# Tuning an antibody against a mycobacterial carrier protein

The starting design is an antibody Fv that sits against the helices of a carrier domain-containing protein from Mycobacteriaceae, mostly through its heavy chain. Every structure and binding effect here is computed from modelled interfaces, not measured.

Target: MNPIVLKFVRRRVPDAEVADFDKAIWDLDLDSLDIAEMVEVLEQEFSVNADLEKVDDCTSPAQIKDYFRALIGTE

Starting design: VH: EVQLVESGGGLIQPGGSLRLSCAASGFFFRFYDMSWVRQAPGKGLEWVSVIDDLGKTGYADSVKGRFTISRDNSKNTLYLQMSSLRAEDTAVYYCARLIQDYIEYWGQGTMVTVSS VL: DIQMTQSPFTLSASVGDRVTITCRASQSISNYLNWYQQKPGKAPKLLIYAASTLHSGVPSRFSGSESGTDFTLTISSLQPEDFATYYCQQYFSLPTTFGQGTKVEIK

Predicted structure:
Amino acid sequence: MNPIVLKFVRRRVPDAEVADFDKAIWDLDLDSLDIAEMVEVLEQEFSVNADLEKVDDCTSPAQIKDYFRALIGTE
Amino acid sequence: EVQLVESGGGLIQPGGSLRLSCAASGFFFRFYDMSWVRQAPGKGLEWVSVIDDLGKTGYADSVKGRFTISRDNSKNTLYLQMSSLRAEDTAVYYCARLIQDYIEYWGQGTMVTVSS
Amino acid sequence: DIQMTQSPFTLSASVGDRVTITCRASQSISNYLNWYQQKPGKAPKLLIYAASTLHSGVPSRFSGSESGTDFTLTISSLQPEDFATYYCQQYFSLPTTFGQGTKVEIK
């Protein structure tokens, strides 16, 4: 999961590391299109269906990861 | 599930041409960088070429100018066009899916034999 | 180009043994090192990336570590399915390069 999320973050912050996933989505210059594509990739990679309202509640890449970990655990 | 299936290998004479294909399924193909890696019989692994999600390419010096990597995102297919083939190009050719510049998944490979 | 020197070339071991394989980079590569497992007639399979991070679905008996330019793959208790050839790979810079492999055989 980390390598996928890192590819999206590095589109905006080329030197980003996993430690930067605790930063706010807006502080990383990620927009709603970035997040929508990230969700689509994660859904296909892990064969899960995300609730976009719950994704919208996430304020950082770390929170999106935690949400997807929970989804993967229930599938 | 991630699947990479190579095809197009065979026996060819030196100086000949051959095109390899890799059919991808089970993932969002256009997101991932893709690569070819080869393994001569009884030998180790050798990187051949890479193409990123935007179509930018890289080649090993041993194949530069003779091989062309390409992708068709509408067909979920990676290609390797090989020309001016030499005996030292004899190998199993693996299709590979990359993330963060490392190979995460490999196909089963297709054998290319260059012999007179 | 960055050379990866892998040792040993061949290792004989019994089920239950601790196995250690070493890979040395010709220059600093940070943690940009992978380990792969390859069984005869099969494609390689990713075990570890970023020197020490297990790939999804890889058993916890596999571990990776680094010290300077020396990298180590450890199998804590060898299982019958672990008899294979192991390769390291640096992905710090192009051309990405592999070690020559270590064949782990039944003693």

Numbering runs sequentially along each chain. Heavy D33 and D53 form salt bridges with target K7, and D53 also reaches target R11. Heavy F28 lies across target E40, V41 and Q44, while heavy F31 nestles among target I4, K7, F8 and V41. Heavy Y32, R97 and E104 surround target E45. This design is the first baseline.

1. Q: Are T to I at heavy position 57 and Q to L at heavy 100 enhancing, neutral or detrimental? A: Enhancing, by prediction. Heavy 100 gives up hydrogen bonds to target R10 and the P3 backbone, and packs against P3, L6 and K7, whose hydrocarbon portions plausibly suit leucine. Heavy R30 loses its salt bridge to target E37. Position 57 makes no lasting contact either way, but neither change is tested alone. Both enter the baseline.

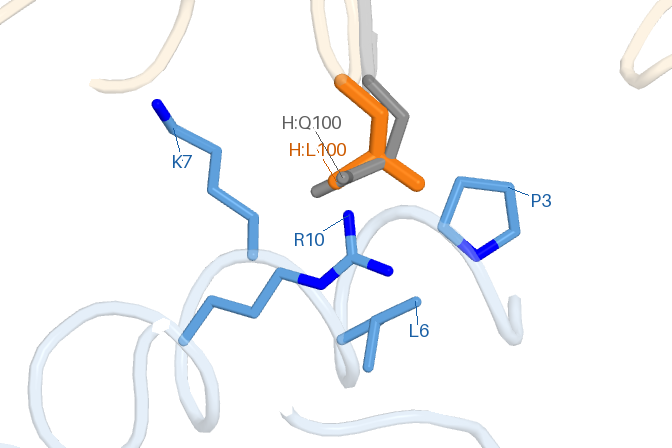
Q to L at heavy 100 beside target P3, L6, K7 and R10, with the old side chain gray, the new orange and the target blue. Each close-up shows one of several predicted models, with close polar atoms joined by dashes; the text goes by what most predictions agree on, which may be fewer bonds.

2. Q: Do F to T at heavy position 28 and Y to G at light 91 tighten binding? A: No, predicted binding is far weaker, so the baseline stays. The ring covering target E40, V41 and Q44 goes, while light Y91 has no stable contact to lose. The variant cannot be placed reliably, leaving the cause open.

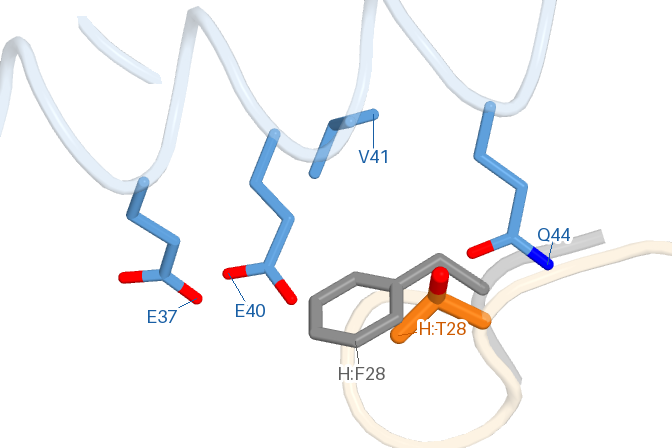
F to T at heavy 28, overlaid on the baseline pose near target E40, V41 and Q44.

3. Q: F to N at heavy position 28 and Y to F at heavy 102: good idea or bad? A: Bad; predicted binding drops. Small, polar asparagine may cover target V41 less well, and heavy 102, which only grazes target P3, loses its hydroxyl. The new contacts are uncertain, and neither change is kept.

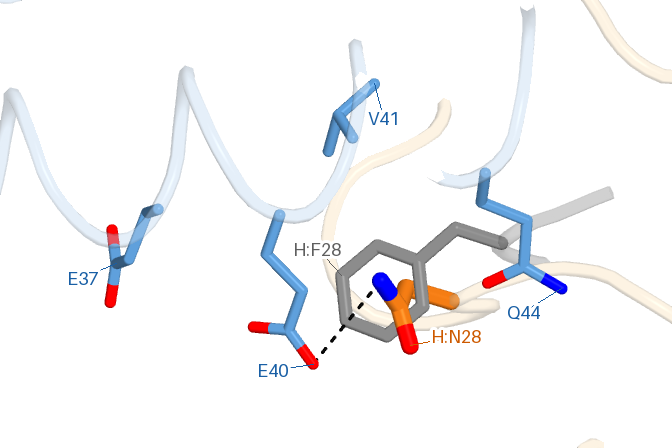
F to N at heavy 28 near target E40, V41 and Q44.

4. Q: Can L to F at heavy position 100 with Y to N at light 49 out-bind the baseline? A: No, it is predicted to fall far short. A rigid ring may fit poorly where leucine meets target P3, L6 and K7, though removing the light-chain ring that brushes P3 could also matter.

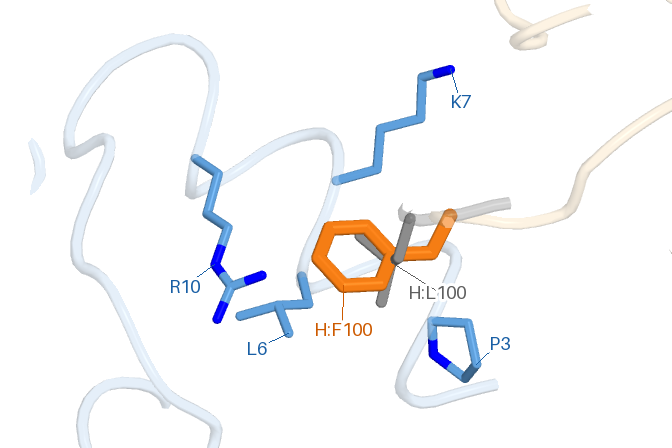
L to F at heavy 100 beside target P3, L6 and K7.

5. Q: How do F to L at heavy position 27 and D to T at heavy 33 affect affinity? A: They are strongly detrimental in the model. Neutral threonine cannot replace aspartate's salt bridge to target K7, a likely cost. Heavy F27 only skims target Q44 and E45, but might support its own loop.

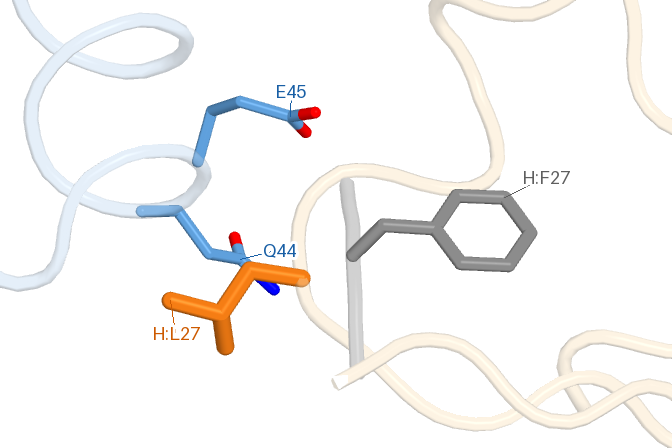
F to L at heavy 27, overlaid on the baseline pose near target Q44 and E45.

6. Q: Does a design with F to N at heavy position 28 and Y to D at heavy 32 bind more tightly? A: No, computed binding is much weaker. Heavy Y32 hydrogen-bonds to target E45, which aspartate would probably repel. The ring lying on target V41 disappears too.

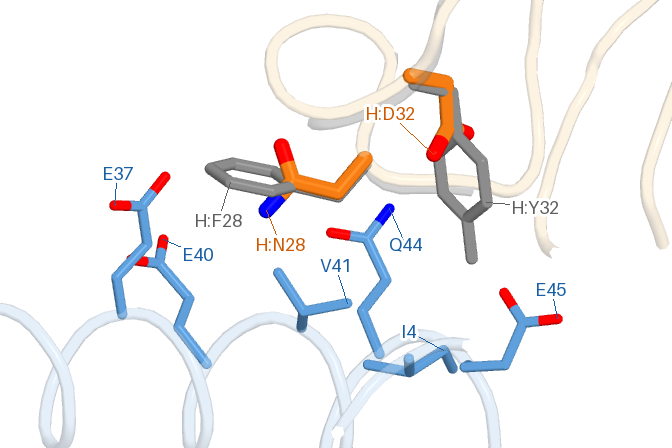
F to N at heavy 28 and Y to D at heavy 32, overlaid on the baseline pose near target E40, V41, Q44 and E45.

7. Q: R to N at heavy position 97 and I to R at heavy 99: a good move? A: A bad one; predicted binding drops sharply. The salt bridge from heavy 97 to target E45 goes, and a positive charge replaces the isoleucine against target P3 and K7. Repulsion from K7 is plausible, though no dependable pose confirms it.

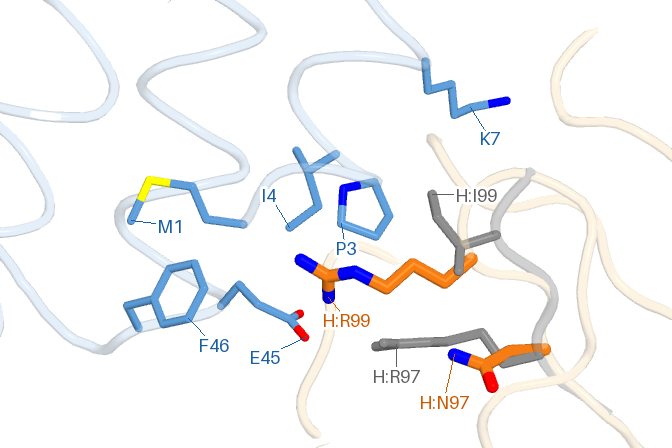
R to N at heavy 97 and I to R at heavy 99, overlaid on the baseline pose near target P3, K7 and E45.

8. Q: Can Y to F at heavy position 32, L to F at heavy 100 and Y to F at light 32 beat the baseline? A: No, they fall well short in the model. Without its hydroxyl, heavy 32 cannot keep its hydrogen bond to target E45. Light 32 loses the same group near target R10 and E17, and heavy F100 may again be too bulky.

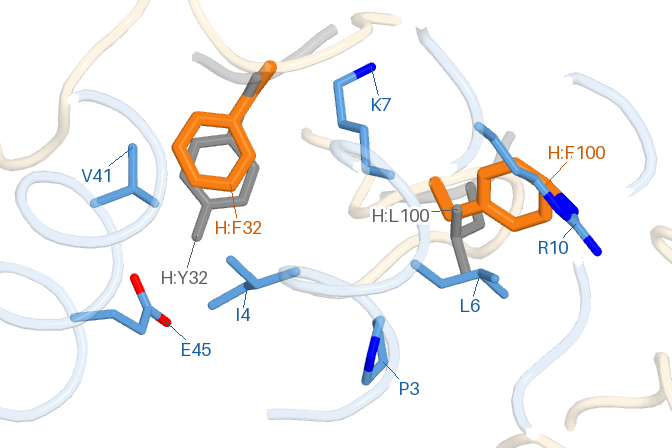
Y to F at heavy 32 and L to F at heavy 100, with target P3, L6, K7 and E45.

9. Q: Are F to L at heavy position 28 and L to Q at heavy 100 enhancing, neutral or detrimental? A: Neutral, by prediction. Leucine covers target E40, V41 and Q44 as the ring does, and glutamine regains its hydrogen bond to target R10. Heavy R30 gains a salt bridge to target E40, while heavy F31 shifts its packing from target I4 and K7 to E37. These effects may cancel, and the baseline stays.

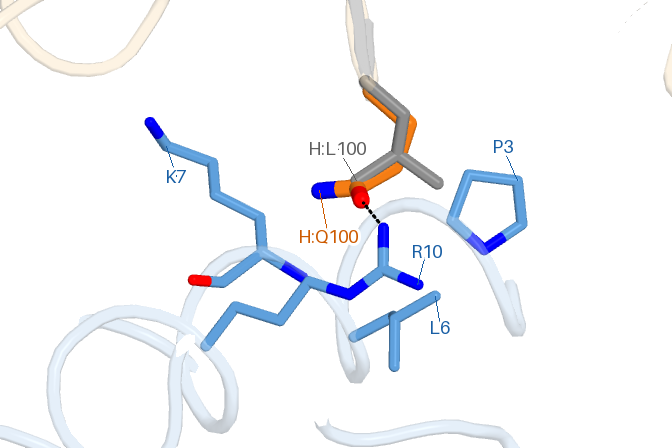
L to Q at heavy 100 beside target P3, L6, K7 and R10.

10. Q: Do F to T at heavy position 28, I to L at heavy 99 and T to W at light 96 tighten binding? A: No, it is predicted to weaken greatly. Side chains touching target V41 and P3 change shape together, and a large ring arrives at a light position with no regular target contact. Their effects cannot be separated.

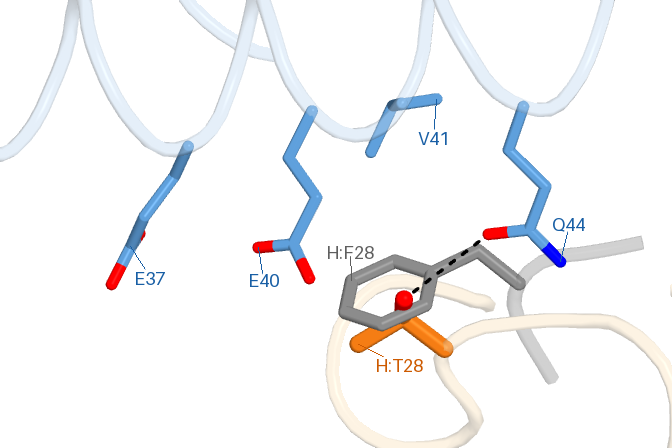
F to T at heavy 28 near target E40, V41 and Q44.

11. Q: F to Y at heavy position 27 and L to I at heavy 100: good idea or bad? A: Bad; modelled binding drops. Isoleucine branches closer to the backbone and may fit target P3, L6 and K7 less well. The added hydroxyl at heavy 27 might also be hard to accommodate.

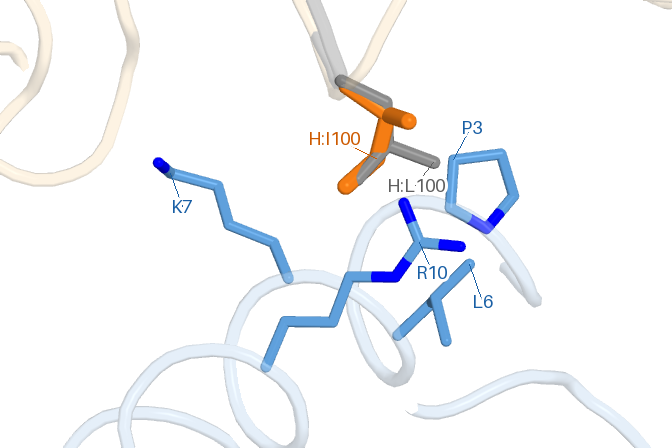
L to I at heavy 100 beside target P3, L6 and K7.

12. Q: Can F to E at heavy position 31 with D to E at heavy 33 out-bind the baseline? A: No, the prediction puts it far behind. A charge is probably costly among nonpolar target I4, F8 and V41. Heavy 33 stays acidic, but its extra length could misalign the salt bridge to target K7.

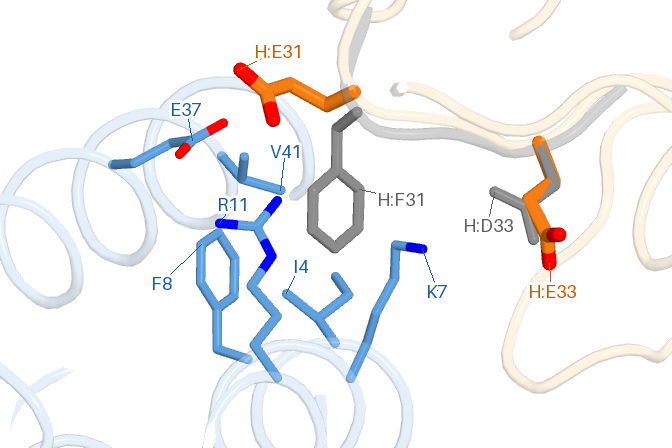
F to E at heavy 31 and D to E at heavy 33, overlaid on the baseline pose near target I4, K7, F8 and V41.

13. Q: What do F to S at heavy position 27 and L to Q at heavy 100 do to affinity? A: They are predicted to be very detrimental. Glutamine is tolerated in design 9, so suspicion falls on serine. Heavy F27 has so little contact with target Q44 and E45 that its role may be to shape the loop.

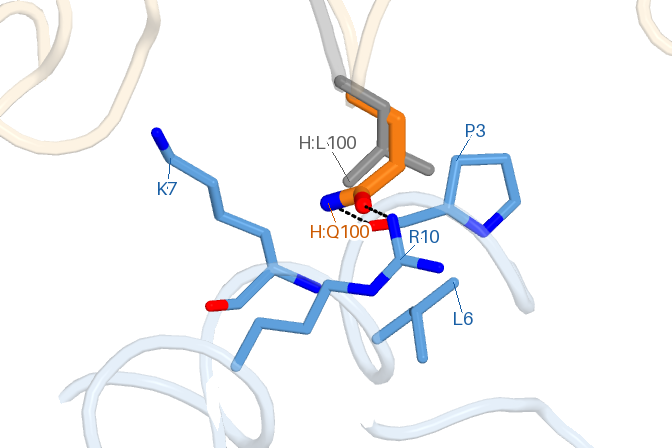
L to Q at heavy 100 with target P3, L6, K7 and R10.

14. Q: Is binding tighter with R to Y at heavy position 30, Y to S at heavy 32 and L to H at heavy 100? A: No, it is computed to be far weaker. Serine is probably too short to reach target E45, and histidine brings polarity to target P3 and L6. Heavy R30 has only a glancing contact with target E40 to lose.

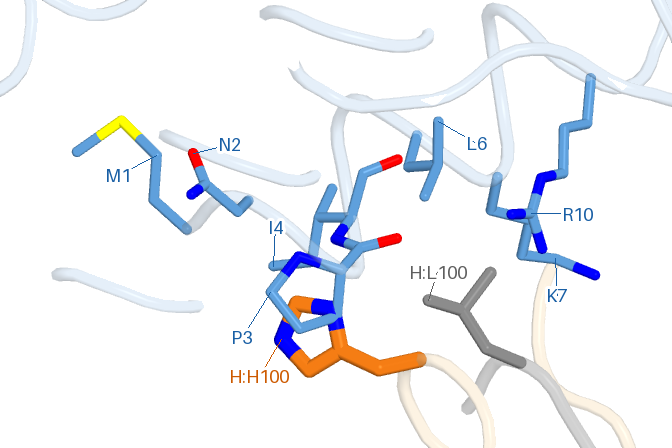
L to H at heavy 100, overlaid on the baseline pose near target P3, L6 and K7.

15. Q: F to T at heavy position 28 and I to L at heavy 99: good idea or bad? A: Bad; predicted binding drops steeply. This is design 10 without the tryptophan, so the pair alone suffices for a large loss. Leucine may fit target P3 and K7 less well than isoleucine, but neither change is isolated.

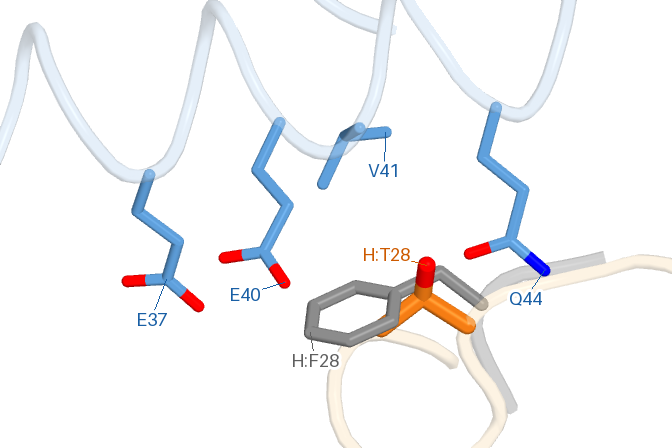
F to T at heavy 28, overlaid on the baseline pose beside target E40, V41 and Q44.

16. Q: Can F to T at heavy position 28, F to L at heavy 31 and E to Q at heavy 104 out-bind the baseline? A: Yes, in the model they can. Glutamine replaces a negative charge beside target E45 with a hydrogen bond, presumably easing repulsion. Threonine hydrogen-bonds to target E40 and Q44, so its earlier showings may reflect its partner changes. Heavy 31 leaves target I4, K7 and F8 for E37 and E40, keeping V41, and heavy R30 regains its salt bridge to target E37. All three changes share the credit and join the baseline.

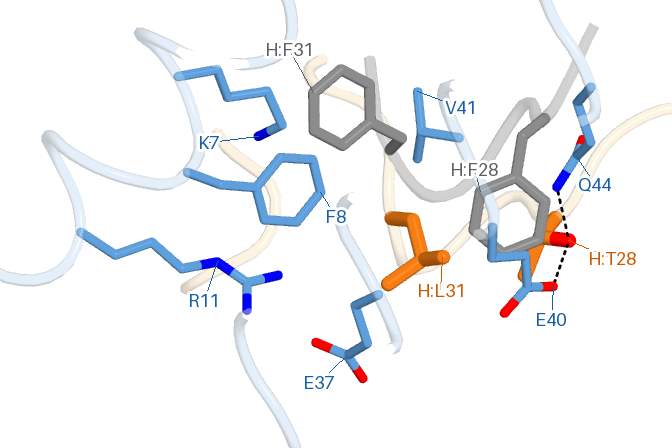
F to T at heavy 28 and F to L at heavy 31, with target E37, E40, V41 and Q44.

17. Q: Are R to G at heavy position 97 and Y to G at light 91 enhancing, neutral or detrimental? A: Strongly enhancing, by prediction. The salt bridge to target E45 goes, and neither glycine holds a target contact. However, heavy Y105 gains a hydrogen bond to E45, and the heavy G26 backbone gains one to target Q44. Removing bulk may let the loops settle differently. Both changes carry forward.

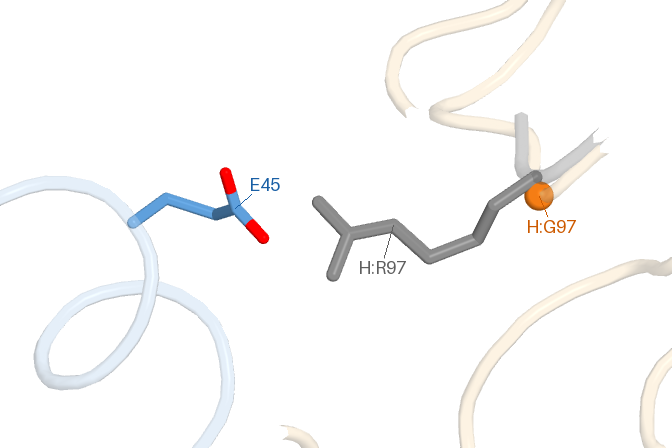
R to G at heavy 97 near target E45.

18. Q: Do R to Y at heavy position 30, Y to F at heavy 32 and Y to D at heavy 102 tighten binding? A: No, predicted binding is much weaker. They remove the groups that form salt bridges with target E37 and E40, hydrogen-bond to E45 and rest against P3. Any of these losses could contribute, and the new pose is uncertain.

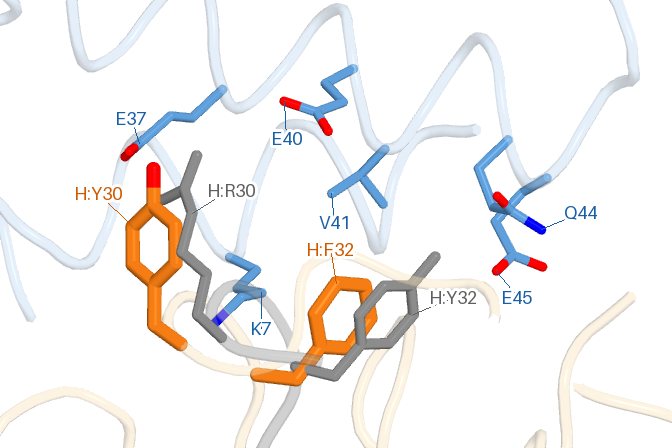
R to Y at heavy 30 and Y to F at heavy 32, overlaid on the baseline pose near target E37, E40 and E45.

Design 17 is the best overall, with a confidently modelled interface and far better predicted binding than the start.

Final design: VH: EVQLVESGGGLIQPGGSLRLSCAASGFTFRLYDMSWVRQAPGKGLEWVSVIDDLGKIGYADSVKGRFTISRDNSKNTLYLQMSSLRAEDTAVYYCAGLILDYIQYWGQGTMVTVSS VL: DIQMTQSPFTLSASVGDRVTITCRASQSISNYLNWYQQKPGKAPKLLIYAASTLHSGVPSRFSGSESGTDFTLTISSLQPEDFATYYCQQGFSLPTTFGQGTKVEIK

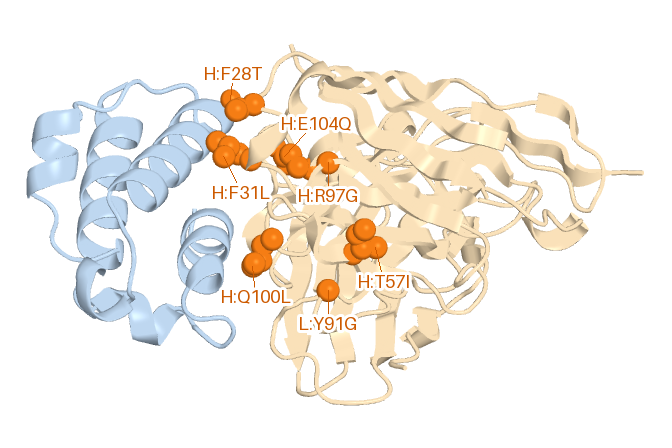
The final complex, with the target pale blue, the binder pale orange and side chains that differ from the start as orange spheres.

So what does this target want? The predictions favor aspartates at heavy 33 and 53 facing target K7 and R11, and arginine at heavy 30 facing target E37 and E40. Around target P3 they favor nonpolar packing from heavy I99, L100 and Y102 and light Y49. At target E45 they favor neutral hydrogen-bond donors: heavy Y32, Q104 and Y105. Heavy F27, T28 and L31 cover the target helix from E37 to Q44.

Context matters, since heavy T28 and light G91 fare badly together in design 2 yet both appear in the final design. With that caution, the predictions argue against acids at heavy 31, 32 or 104, losing the heavy Y32 hydroxyl, replacing heavy F27, D33 or I99, and putting a ring at heavy 100.